Reading a minibinder interface on Cse2/CasB

A phenylalanine on a loop, with two neighboring arginines on a nearby helix, marks this site on the type I-E CRISPR-associated protein Cse2/CasB from the FCB group. Every structure and outcome here comes from prediction, not experiment.

Target: MQHNSLLNAVESWRQWLHSDHGDRGARARLKRCESVFDALLEPETHRLIASVHGNYVPEQKLAILALVLARVENTANYPTFADALGLTREGTIPTGDARPRLSPMRFSTLLRASEDADEFARALRRALAILGDTRFNVRRFIGDVLFFTDQTRQKWTFEYYHTRRADATEDTQPQEETQL

Starting binder, 76 residues: MTKEEKKKKIKEYEDQLSALNQAENQFIDGLEKSLAKAKSEKAKKAIEKRRKKGDKKFGEKFKKIFEKKHEVEQAE

Here is the predicted structure of the unmutated complex.
Amino acid sequence: MQHNSLLNAVESWRQWLHSDHGDRGARARLKRCESVFDALLEPETHRLIASVHGNYVPEQKLAILALVLARVENTANYPTFADALGLTREGTIPTGDARPRLSPMRFSTLLRASEDADEFARALRRALAILGDTRFNVRRFIGDVLFFTDQTRQKWTFEYYHTRRADATEDTQPQEETQL
Amino acid sequence: MTKEEKKKKIKEYEDQLSALNQAENQFIDGLEKSLAKAKSEKAKKAIEKRRKKGDKKFGEKFKKIFEKKHEVEQAE
């Protein structure tokens, strides 16, 4: 059992929604929702909530994910969502006069919108629209949205600007377990 | 507990959940690097065993923090 963790449950729900077993009408209705409340009127959102019930996750966060993940059929291991937003349309790191897909002003707006659920959902959906068919790591996106704290916002800035952090991602942890 | 103490504890748990999520991402990155270097089925099986063990440990930590946060949220 992948510790049937919250993230795996949400990812399984997304896969189900986009599978041949999913309801195409349900995806269309979720895509047309304009608010968290609209999403909460959809039965598929409640299916998601039920799948993670024992984890005490705020329903607002799950409704945001329902609104957003209805538009996300595919996933890749790289880039992350924030990384992808900071790349050019050609998929390269901007240099000189080149522009990232999501402008720095719109990126700042996205990070600040996170305190209001409806604003956050709208900002995420606008960013998704800018990405179009670009794939990104959906499992990490799910975790980042569910746990969207100052630490997450800071992490997203380094990803967006492609800045190597001083304590970079070198894997030096012990072989036998990870501790916090 | 006061309203201010409750709010502070909830924020601390939210920060812990965010940090745990990032630690899990780093763990997965390490496994993917090891898998990319794996040359035998024995090595790949060992990596998958580590993945399953880690998934269990992270899941237990997430659940515990969520339960503690919920208890604080229910406190009056």

Binder L17 and N21 on helix 1, with F62 and F66 on helix 2, gather around that phenylalanine, target F147. Binder E24 and D29 form salt bridges with target R139 and R140. All swaps are in the binder, and each design is built from and compared with the current lead, initially this starting sequence.

Q: How does F27→L + D29→R + G30→F fare?

A: It comes out far behind in the prediction, with no reliable placement on the target. Of these positions, only D29 makes steady contact. Arginine there replaces the salt bridge to target R140 with like charges, a plausible but unisolated cause.

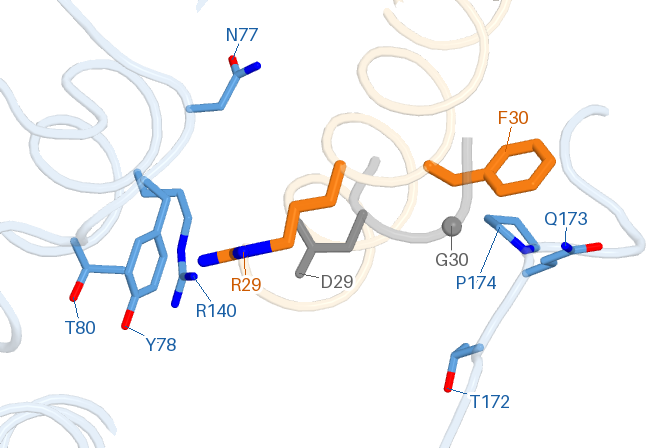
D29→R and G30→F near target Y78 and R140, with old side chains gray, new ones orange and target residues blue. Here and below, any dashes link polar atoms that lie close in one sampled model; some don't hold up in repeat predictions, and the text doesn't count them.

Q: What happens with L20→T + N25→M?

A: The design underperforms in silico, and its position becomes uncertain. N25 rests against target R140, where methionine may suit the charged surroundings poorly. L20 has no lasting target contact, but threonine could weaken its helix.

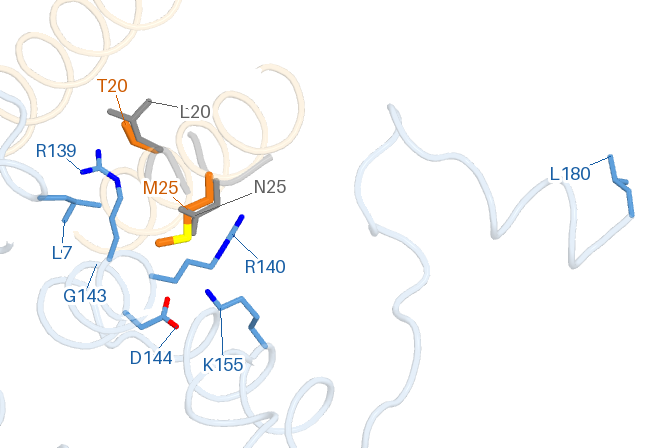
N25→M and L20→T near target R139, R140 and D144.

Q: And L17→M + E24→Q + E60→D?

A: The prediction is about level. The binder shifts, with methionine, flexible and hydrophobic, covering target F147 as leucine does. Glutamine gives up the salt bridge to target R139, suggesting that this pairing is dispensable. Position 60 stays off the interface.

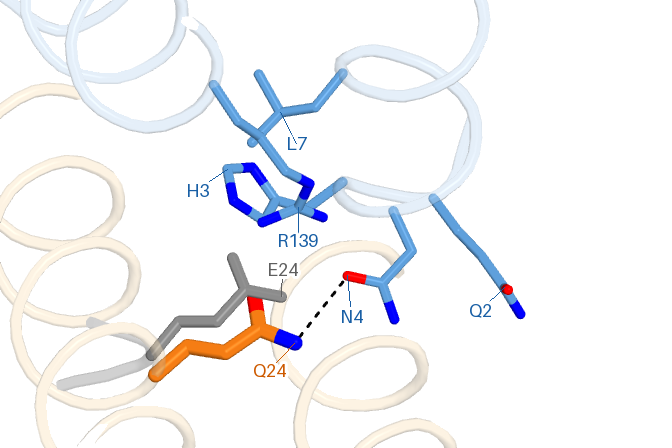
E24→Q near target L7 and R139.

Q: Where does D15→L + L17→W + K69→W land?

A: Far behind in the prediction, without a dependable pose. Tryptophan may be too bulky for leucine's place against target F147. However, D15, grazing target T149 and Q151, and K69, grazing target P58, also turn hydrophobic.

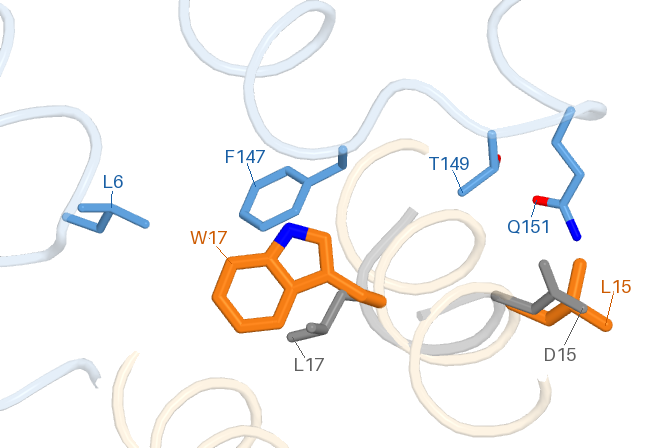
L17→W and D15→L, overlaid on the earlier pose, near target F147, T149 and Q151.

Q: What about S18→T + I28→D + G59→Q?

A: This set underperforms badly in silico and finds no convincing pose. S18 hydrogen-bonds to target T149 and T152; threonine keeps the hydroxyl, but its methyl may crowd them. The other swaps alter faint contacts with target R139 and H3 and could also contribute.

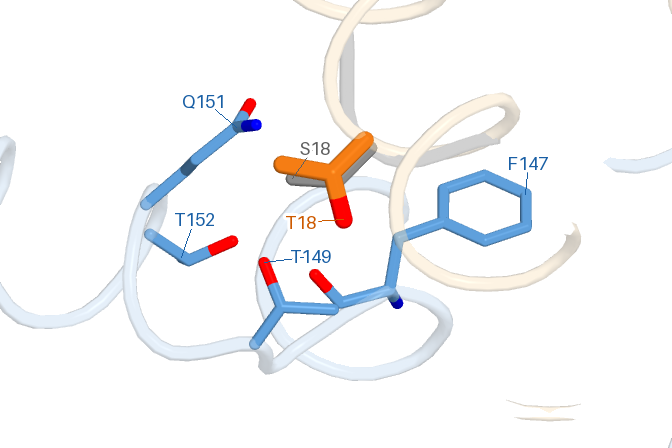
S18→T, overlaid on the earlier pose, near target T149 and T152.

Q: How does E24→K + K56→L + F62→Y compare?

A: The prediction puts it far behind, with the docking unresolved. Lysine brings positive charge toward target R139, while tyrosine adds a hydroxyl to the ring lying against target F147. Either could hurt. K56 only brushes target H3.

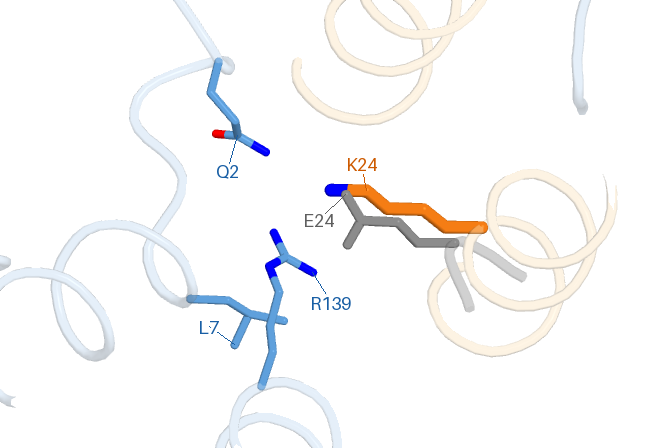
E24→K, overlaid on the earlier pose, near target L7 and R139.

Q: What follows from K53→L + K56→M?

A: It roughly ties in silico. Methionine settles against target H3, which lysine only skims, and position 53 still lacks a steady partner. Extra packing at this edge seems to add little.

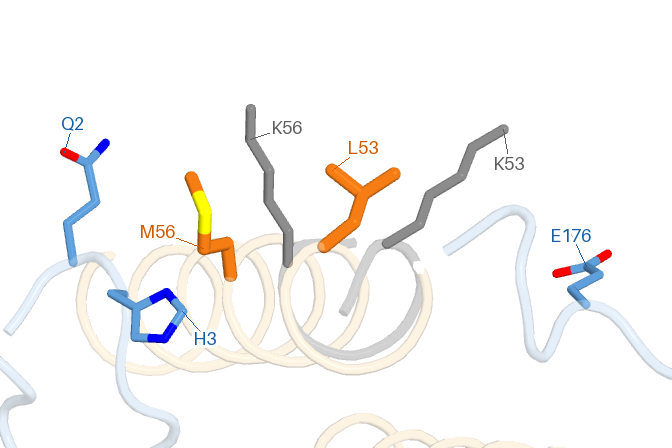
K56→M and K53→L near target Q2 and H3.

Q: What does E32→N do?

A: It comes out far ahead in the prediction and becomes the current lead. Glutamate brushes target N77, whereas asparagine holds no steady contact. Elsewhere, binder I28 now packs against target R139 and binder D55 hydrogen-bonds to target N8. A shorter, neutral side chain may let the binder seat better, though local contacts do not explain the gain.

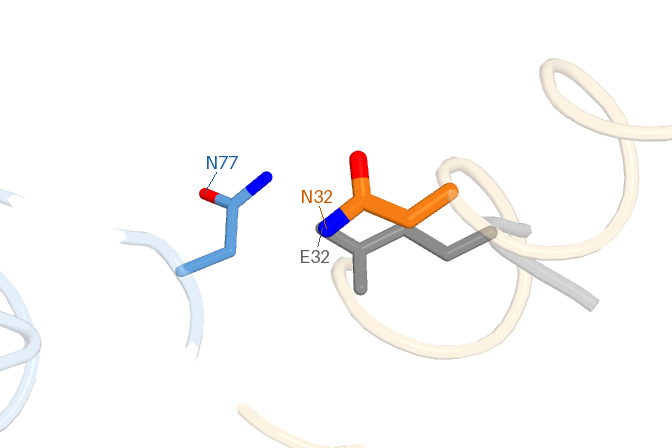
E32→N near target N77.

Q: How does E24→N + I28→M + F66→N turn out?

A: It outperforms in silico and is carried forward. F66 lies against target L6, Y56, V57 and F147; asparagine keeps Y56 and hydrogen-bonds to the backbone of target N55. Positions 24 and 28 loosen to light contact with target R139. As the binder shifts, its D55 takes over the R139 salt bridge and hydrogen-bonds to target S5, while its N21 bonds to target D144. This polar network may explain the gain, which belongs to the swaps jointly.

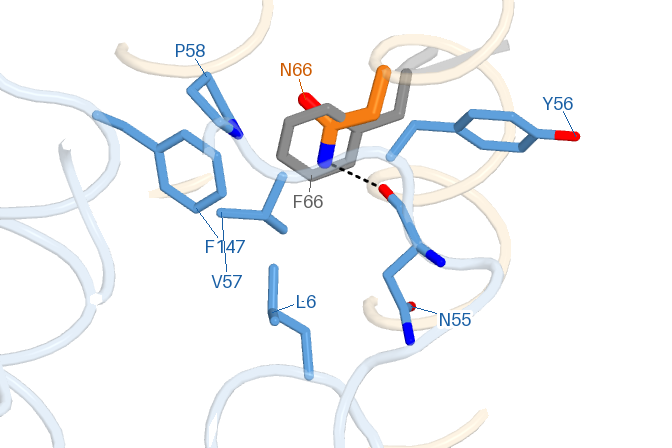
F66→N near target N55, Y56 and F147.

Q: What comes of L17→T + Q22→R + N32→S?

A: It falls far behind in the prediction, lacking a trustworthy pose. Threonine offers target F147 less hydrophobic surface than leucine, and arginine may repel target K155, against which Q22 rests. Serine replaces an asparagine that by now lightly touches target N77.

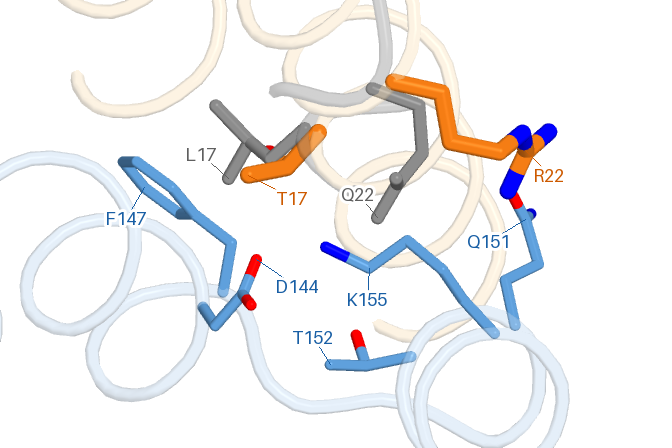
Q22→R and L17→T, overlaid on the earlier pose, near target F147 and K155.

Q: And N32→F alone?

A: In silico it underperforms heavily, and no clear pose emerges. Asparagine only skims target N77, so a large hydrophobic ring may fit this polar rim poorly.

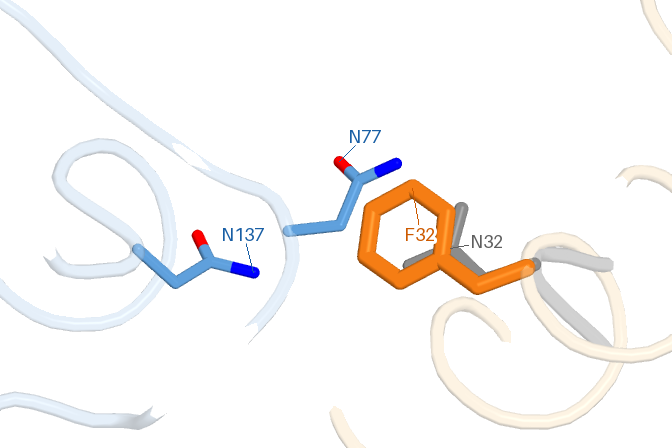
N32→F, overlaid on the earlier pose, near target N77 and N137.

Q: How does D55→V + F62→A perform?

A: Far behind again in the prediction, with no settled placement. Valine cannot reproduce aspartate's hydrogen bonds to target S5 and N8 or its salt bridge to target R139. Alanine removes the ring against target F147. Either loss might suffice.

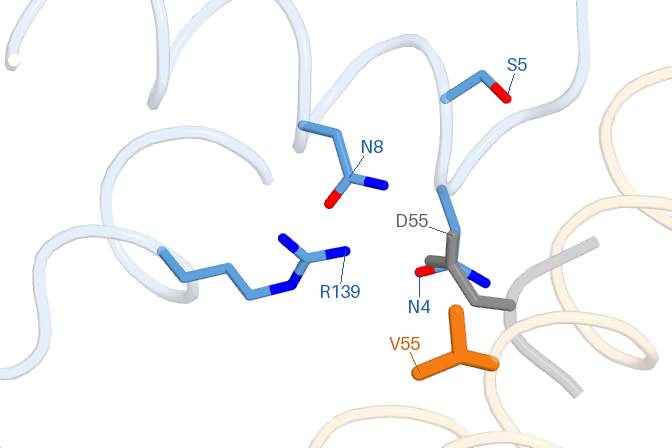
D55→V near target S5, N8 and R139.

Q: What about N25→L + F62→L + E67→D?

A: The design underperforms by a wide margin in silico, its pose uncertain. Leucines replace an amide beside target R140 and an aromatic ring beside target F147, while aspartate shortens the side chain reaching target Y56. Their effects cannot be separated.

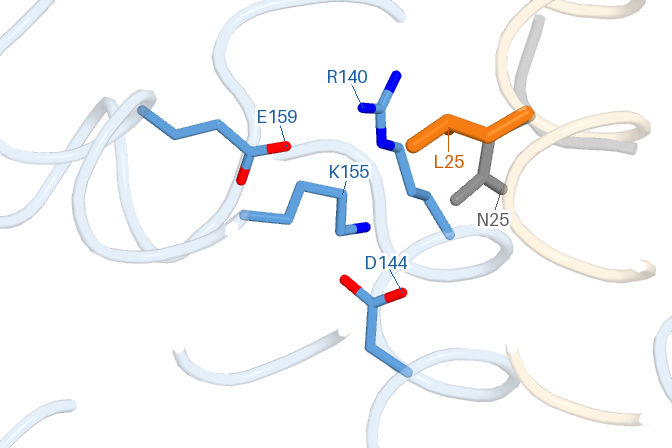
N25→L, overlaid on the earlier pose, near target R140 and D144.

Q: Where does Q22→E + E67→K land?

A: Ahead in the prediction, so it becomes the current lead. Glutamate turns simple packing against target K155 into a salt bridge, a likely contributor. Lysine lies along target Y56 as the old glutamate does. Meanwhile, binder D29 trades its salt bridge with target R140 for contact with target Y78.

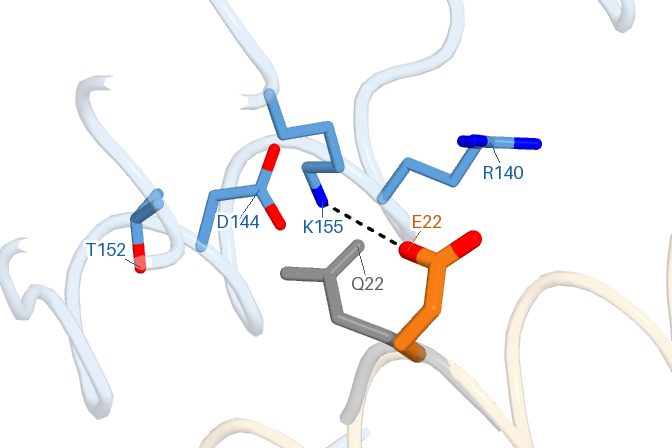
Q22→E near target T152 and K155.

Q: How does G59→A + K63→P + N66→A fare?

A: It underperforms sharply in silico, and the binder shifts. A66 loses the hydrogen bond to target N55's backbone and only grazes target Y56. Proline drops lysine's faint contacts with target G54 and N55 and may distort helix 2. Position 59 moves from brushing target S5 to H3, and binder F62 leaves target L7.

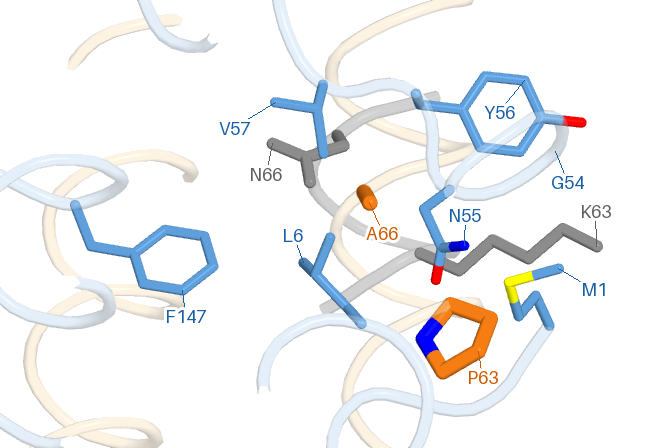
N66→A and K63→P near target N55 and Y56.

The best design carries E32→N, then E24→N + I28→M + F66→N, then Q22→E + E67→K. It comes out far ahead of the start, with a confidently predicted interface.

Final binder: MTKEEKKKKIKEYEDQLSALNEANNQFMDGLNKSLAKAKSEKAKKAIEKRRKKGDKKFGEKFKKINKKKHEVEQAE

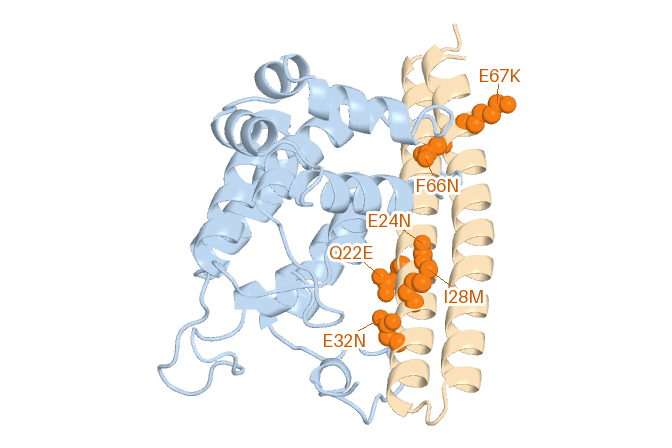
The final complex, target pale blue and binder pale orange, with side chains that differ from the start as orange spheres.

The predictions favor hydrophobic cover for target F147: leucine or methionine at binder position 17 and phenylalanine at 62. Around it, they favor matched polar partners: S18 for target T149 and T152, N21 for target D144, E22 for target K155, N25 for target R140, D29 for target Y78, and D55 for target S5, N8 and R139. Binder N66 bonds to target N55's backbone and joins K67 and H70 against target Y56.

At position 32, asparagine is favored over glutamate and phenylalanine, the only preference tested in isolation. Grouped swaps more tentatively advise against positive charges facing target R139, R140 or K155, hydrophobic replacements at 25 or 55, tryptophan or threonine at 17, replacing F62, and proline within helix 2.